Side-chain edits in a minibinder against a DUF4303 domain

The site on this Bacteroidota DUF4303 domain-containing protein posed a mixed chemical problem. Many carboxylates, which are costly to bury without a partner, lay among aromatic and aliphatic side chains that favor nonpolar cover. All structures and binding outcomes here were computed, and none was measured experimentally.

Target sequence: MNFDFGEQINPDLEKKDYSKAVSIAETALKSIPTTDFHSIIGQSLVGQAGGVANWIDNFHKTVSKVIEPRALYFEMNEFDINTDTWYIDGFAFSEDGGLNLEDMDWLSDVSQETMTTEEYVITGYENLQEAFENIELDTDEQQDARDWCEQLVIARFMELMGAAHKEAKEQNMEWAELPLYFTEHSYDFIVKSE

Starting binder: MKARIEVESLEDVLDEFLKFKKASLPRFARDLNIFGYPVDPDDIDIEALLEDEDLEIDVYRSDDGYVDITLKLGDKERVVRLRFESQ

A model of the two together, with the target as the first chain:
């Protein structure tokens, strides 16, 4: 991840203005002449929001048999390393430690019984996954294109999670009332959705 | 997929982790806990982990300024990526 690029979108992610975060990253990517990473432009994931909301609902029901959930946390996998499958993992906690990026130690308190057993597989980015696998990065410009594309994938994932949370609230799913956190596995920034 | 440029000591990498004090260290501790190696994120016994006969820990440092820590236990694998700020 290019954390300098991340810093350009993180303020809008914090406000849950995913459209603006996406627009910043798309504008930057469009300014770079590459064809393969451009395949993400305009490709929203929000059509999967209902599927993600139902997947979380099933997880919440299962984990409620083991603990009383007080917070939920979701991660997109290491998508820039693992190009074969892009997916979401989930974790539930008996305490909400809150959002303090200097102290997120409470996220370490998990077990096999308090995490999702089946990932949610993100679809629609298969051509982009192929580009991440096969593209040679011979120039700084090509590396910047990949780096901006990585930020755009993150913004689209967070947009998806925000849409799934909104869907769950509209359907009165019990998990929608819990504190909800999400990020990418290696990303330094975490969104709290309320 | 796994390209090695240099081999880095896990101890050196974790010293860099401690300097950042961001969500990366709790995620590393979480991944260890999932594998059945519960640790305190503020006090990880690196030498005990390195001496474990079943837990495999590999460290890759790229020329792009990131480090991948791969945890393997039997069929389970997780990768924790740490990206340092440019100097």
């Amino acid at each position: 991840m290019n954390f300098d690029f991340g810093e350009q979108i993180n303020p809008d992610l914090e406000k849950k203005d995913y459209s603006k975060a996406v627009s910043i990253a798309e504008t930057a990517l469009k300014s770079i002449p590459t064809t393969d990473f451009h395949s993400i432009i305009g490709q929203s994931l929000v059509g999967q929001a209902g599927g993600v909301a139902n997947w979380i609902d099933n997880f919440h029901k299962t984990v409620s048999k083991v603990i009383e959930p007080r917070a939920l946390y979701f991660e997109m996998n290491e998508f820039d390393i693992n190009t074969d499958t892009w997916y979401i993992d989930g974790f539930a906690f008996s305490e909400d430690g809150g959002l303090n990026l200097e102290d997120m130690d409470w996220l370490s308190d998990v077990s096999q019984e308090t995490m999702t057993t089946e990932e949610y597989v993100i679809t629609g980015y298969e051509n982009l996954q192929e580009a991440f696998e096969n593209i040679e990065l011979d120039t700084d410009e090509q590396q910047d294109a990949r780096d901006w594309c990585e930020q755009l994938v993150i913004a689209r994932f967070m947009e998806l999670m925000g849409a799934a949370h909104k869907e769950a609230k509209e359907q009165n799913m019990e998990w929608a009332e819990l504190p909800l956190y999400f990020t990418e596995h290696s990303y330094d920034f975490i969104v709290k959705s309320e | 997929m796994k390209a090695r440029i240099e081999v880095e000591s896990l101890e050196d990498v974790l010293d860099e982790f401690l300097k950042f004090k961001k969500a990366s260290l709790p995620r590393f501790a979480r991944d260890l806990n999932i594998f059945g190696y519960p640790v305190d994120p503020d006090d990880i016994d690196i030498e005990a982990l390195l001496e474990d006969e079943d837990l495999e820990i590999d460290v890759y440092r790229s020329d792009d300024g990131y480090v991948d820590i791969t945890l393997k236990l039997g069929d389970k694998e997780r990768v924790v990526r740490l990206r340092f700020e440019s100097q």

The 87-residue binder met the site mainly through helix 2 and strand 4. Each trial edited the best design so far, called the parent.

Trial 1. N33T/R81Q/R83Y/S86N was predicted to bind far less tightly than the parent. No reliable pose emerged. In the parent, strand residue Arg81 had paired with target Asp80, helical Asn33 had hydrogen-bonded to the target's Ser108 backbone, and loop residue Arg83 had rested against target Phe3. Glutamine could not supply the salt bridge, but the edits could not be judged separately.

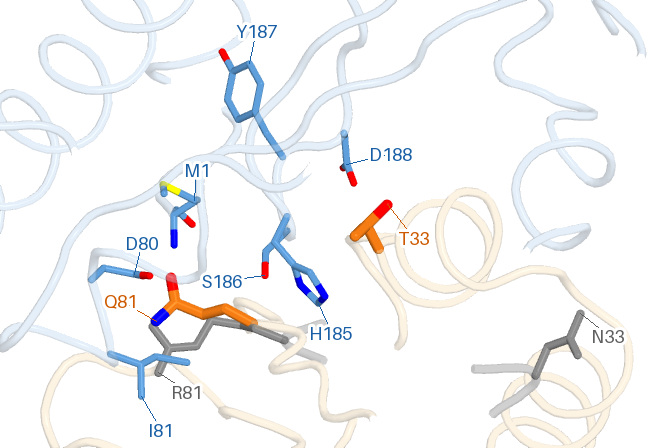
R81Q and N33T overlaid on the parent's pose near target Asp80, Ile81 and Ser186, with old side chains gray, new ones orange and target residues blue. Dashes in these pictures mark polar contacts in a single prediction; some don't hold up in repeat predictions, and the text doesn't count them.

Trial 2. Modelling F20L/S86P suggested essentially unchanged binding, and the parent was retained. Both positions lay in loops. Phe20 had only grazed target Glu102, and Leu20, Ser86 and Pro86 made no lasting contact, so little was apparently at stake.

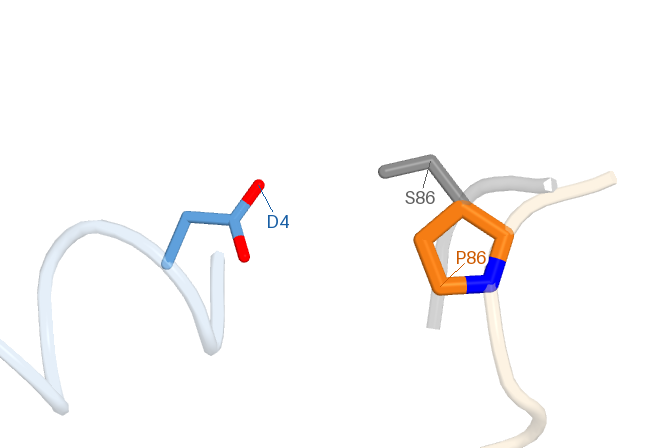
S86P near target Asp4.

Trial 3. With R27P/R78P/R81K, predicted affinity fell sharply. The complex could not be placed with confidence. The prolines removed salt bridges from Arg27 to target Glu75 and from Arg78 to target Asp89. Lacking an amide hydrogen, they may also have disrupted helix 2 and strand 4. Lys81 at least preserved the charge.

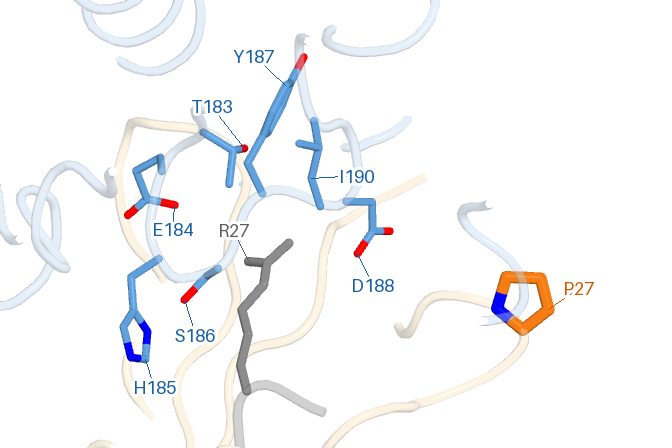
R27P overlaid on the parent's pose near target His185, Ser186 and Tyr187.

Trial 4. The A3Y variant appeared in the model to bind more strongly, and became the parent. Neither residue at this loop position steadily touched the target, so the effect was presumably indirect. Binder Lys21 gained a salt bridge to target Asp188, while Arg30 and Val80 lost contacts with target His185.

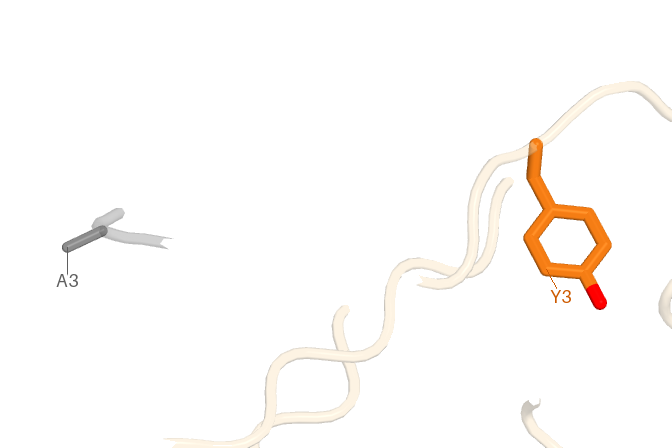
A3Y, with the old binder overlaid on the new pose and no target residue close enough to draw.

Trial 5. Introducing R27N/R30F/D63N gave a much weaker predicted binder. Its pose was uncertain. Both helix 2 arginines had paired with target Glu75, and neither replacement carried a charge. Loop residue Asp63 had made no stable contact.

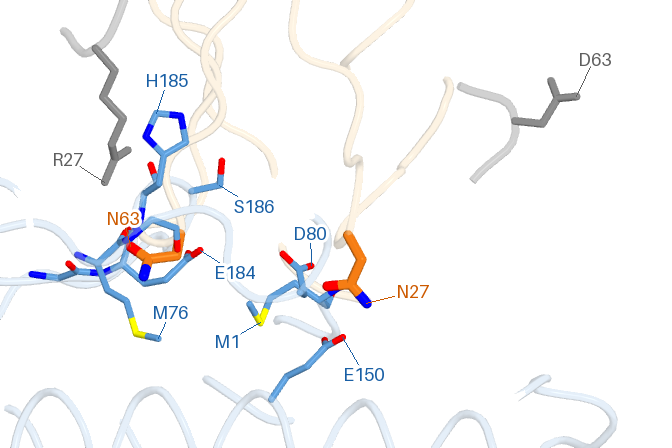
R27N and D63N overlaid on the parent's pose near target Met1, Glu184 and His185.

Trial 6. P41T/R78L/R81Q/F84T seemed, by prediction, to hurt binding severely. No dependable pose was found. Pro41 had lain against target Asp105, and Arg81 against target Glu78 and Ile81, whereas Arg78 and Phe84 had only brushed the surface. Removing two positive charges from strand 4 plausibly suited this acidic site poorly.

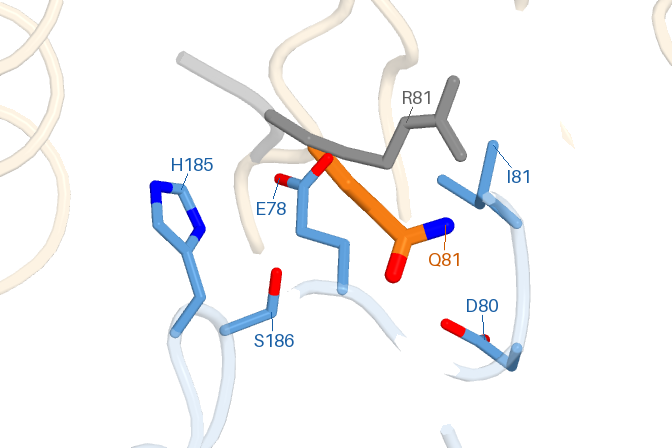
R81Q near target Glu78, Asp80 and Ile81.

Trial 7. The L82N variant was expected to bind far less tightly. Neither side chain at this strand 4 position made steady target contact, leaving the loss unexplained by the interface. A polar amide may have disturbed the binder's own hydrophobic packing.

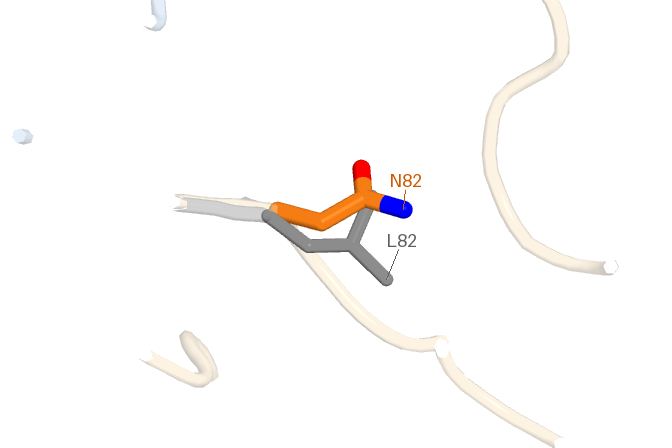
L82N, with the old binder overlaid on the new pose and no target residue close enough to draw.

Trial 8. Calculations on R27N/R30F suggested much poorer binding. The pose was again unresolved, showing that the loss in trial 5 did not require D63N. This parent apparently could not spare both salt bridges to target Glu75, although either edit alone remained untested.

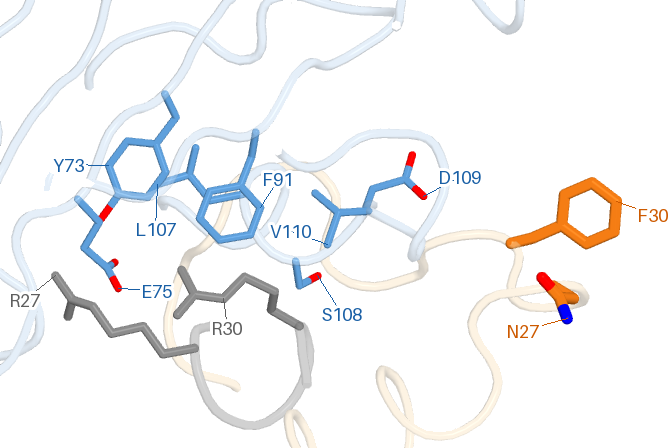
R30F and R27N overlaid on the parent's pose near target Tyr73, Glu75 and Phe91.

Trial 9. With K22R/R27N/D64R/D68E, predicted affinity rose, and the variant became the parent. The pose shifted. Lys22 in helix 2 had only skimmed target Glu102, whereas Arg22 paired with target Asp105. Loop residue Arg64 reached target Asp144 and Asp147, where Asp64 had had no partner. Asn27 gave up the bridge to target Glu75 and settled against target Ser186, while Glu68 made no steady contact. The new charge pairs plausibly outweighed the lost one.

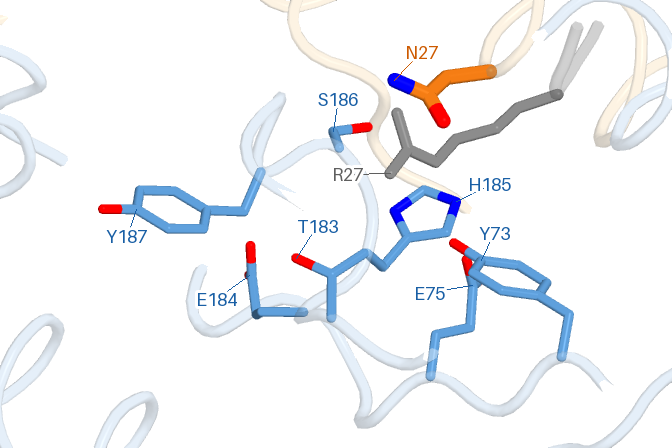
R27N near target Glu75, His185 and Ser186.

Trial 10. The A29R variant appeared in the model to bind far less strongly. In helix 2, Ala29 had scarcely reached target Ser108, whereas Arg29 lay against it and paired with target Asp105. However, binder Pro26, Asn33 and Ile34 lost their respective contacts with target Asp105, Ser108 and Val110. The long side chain probably unseated the helix, costing more than its salt bridge returned.

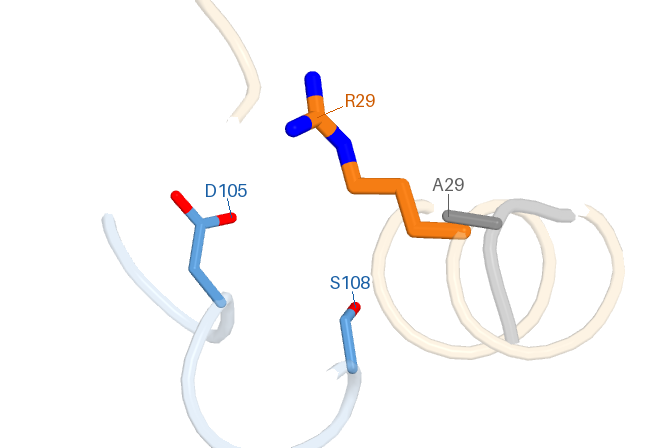
A29R near target Asp105 and Ser108.

Trial 11. Introducing R30K/R64D/E77V left a much weaker predicted binder. Lys30 kept the contacts with target Glu75 and Val110 but lost those Arg30 had made with target Tyr73, Phe91 and Ser108. Asp64 exchanged its salt bridges for a likely repulsion from target Asp4. Val77, like Glu77, only grazed target Glu78. Poorer aromatic cover and the charge reversal could both have contributed.

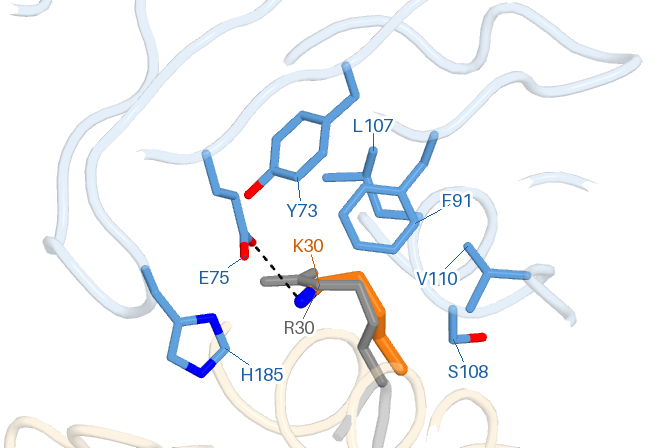
R30K near target Tyr73, Glu75, Phe91 and Val110.

Trial 12. Y3Q/A23V seemed, by prediction, to hurt binding greatly. No trustworthy pose resulted. Tyr3 had had no lasting target contact and Ala23 only a marginal one with target Leu101, so contacts explained little. Losing the tyrosine favored in trial 4, or placing β-branched valine in helix 2, might have been responsible.

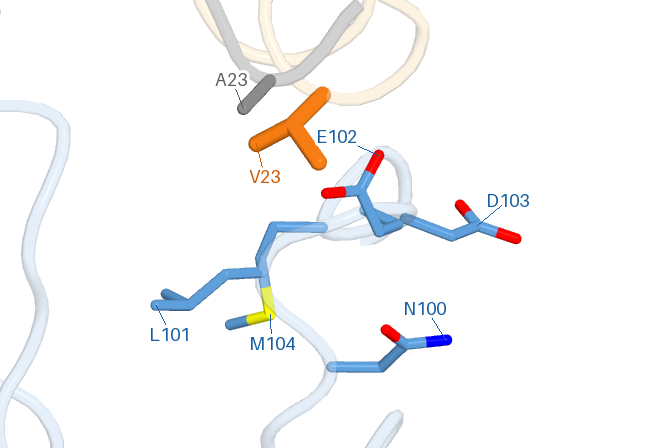
A23V overlaid on the parent's pose near target Leu101 and Met104.

Trial 13. The P41G/V79I variant was expected to bind far less tightly. Gly41 nearly lost the contact Pro41 had made with target Asp105, and may have loosened the loop. In strand 4, Ile79 still touched target Ile81, but its backbone hydrogen-bonded to target Ser186 instead of Glu78 and His185. Binder Arg81 also lost a salt bridge to target Glu184.

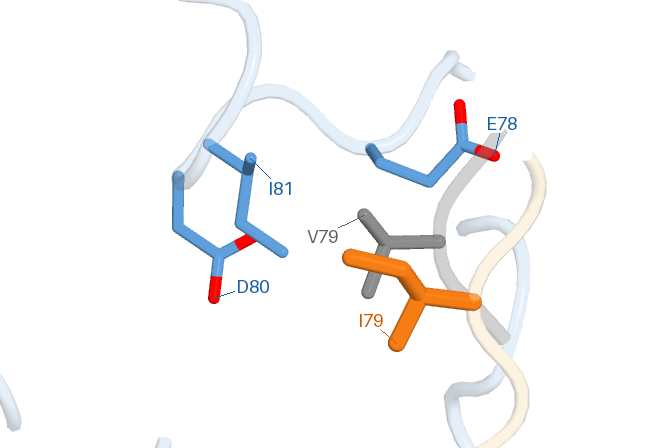
V79I near target Glu78, Asp80 and Ile81.

Trial 14. Modelling P26V/R30F suggested better binding, and both edits were carried forward. Val26 kept the proline's contacts with target Met104 and Asp105. Phe30 gave up the salt bridge to target Glu75 and a hydrogen bond to target Tyr73, but lay against both, along with target Phe91, Ser108 and Val110. An aromatic ring plausibly suited this largely nonpolar patch. Asn27 and Phe30 had fared badly together in trials 5 and 8, so Val26, the other edits of trial 9 or the shifted pose presumably accommodated them.

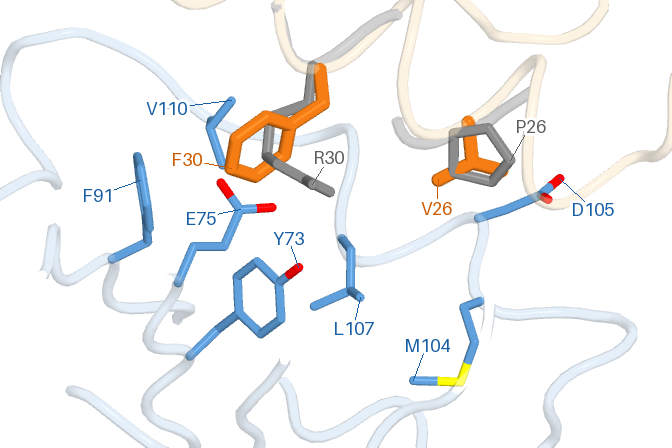
R30F and P26V near target Tyr73, Phe91, Met104 and Val110.

Trial 15. With A23L/K76R/V79T, predicted affinity rose, and the variant became the parent. Leu23 extended from helix 2 onto target Met104 and Asp188, whereas alanine had made only glancing contacts. Thr79 stayed against target Glu78 and Ile81, its backbone hydrogen bond moving from target His185 to Glu78. Arg76, like lysine, hardly reached target Gln112. The added nonpolar cover was a plausible, though not isolated, source of the gain.

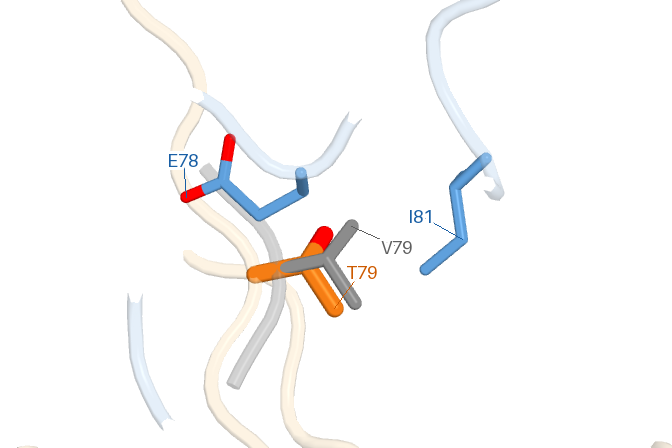
V79T near target Glu78 and Ile81.

Trial 16. The F30H/N33P/R64D/R76L variant appeared in the model to bind far less strongly. It yielded no reliable pose. Histidine offered a smaller, more polar ring to the patch around target Phe91. Pro33 could not donate Asn33's hydrogen bond to target Ser108 and risked kinking helix 2, while Asp64 reversed the charge that had paired with target Asp147. Arg76 had contributed little contact.

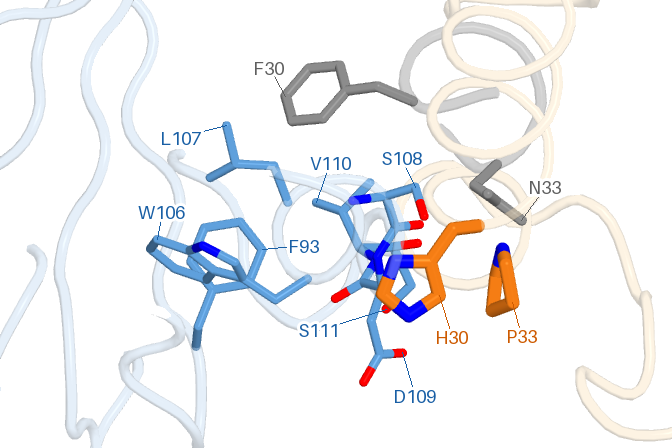
F30H and N33P overlaid on the parent's pose near target Leu107, Ser108 and Val110.

The best design came from trial 15 and carried A3Y/K22R/A23L/P26V/R27N/R30F/D64R/D68E/K76R/V79T. It was predicted to bind far better than the starting binder, with a confidently modelled interface.

Final binder: MKYRIEVESLEDVLDEFLKFKRLSLVNFAFDLNIFGYPVDPDDIDIEALLEDEDLEIDVYRSDRGYVEITLKLGDRERTVRLRFESQ

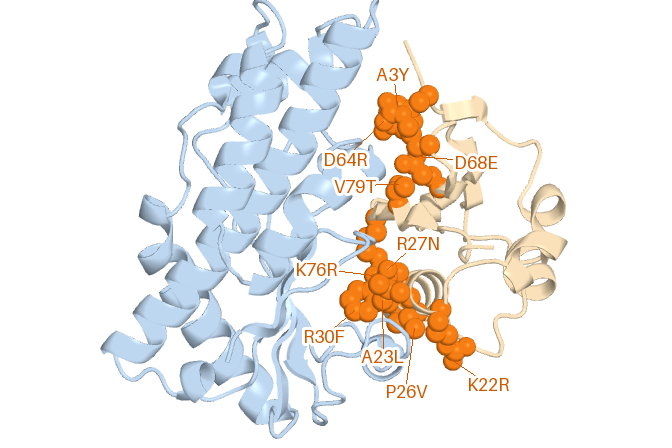
The final complex, with the target pale blue, the binder pale orange and side chains changed from the start as orange spheres.

The predictions favored a nonpolar face on helix 2: Phe30 over target Tyr73, Phe91, Leu107 and Val110, Ile34 against target Val110 and Met115, and Leu23 and Val26 on target Met104. Polar anchors flanked it, with Asn33 bonded to the target's Ser108 backbone and Asp31 to target His185, while Thr79 and Arg81 supplied backbone hydrogen bonds from strand 4. The target's carboxylates favored basic partners: binder Arg22 for Asp105, Arg64 for Asp147, Arg78 for Glu75 and Asp89, Arg81 for Asp80 and Glu184, and Lys21 and Arg83 for Asp188.

Single edits favored tyrosine at binder position 3 and argued against arginine at 29 and asparagine at 82. Combined edits argued less directly against new prolines in helix 2 or strand 4, reverting to aspartate at 64, and replacing Pro41 or Arg81. Added charge appeared useful only where the helix stayed seated, and the worth of Phe30 depended on the surrounding design.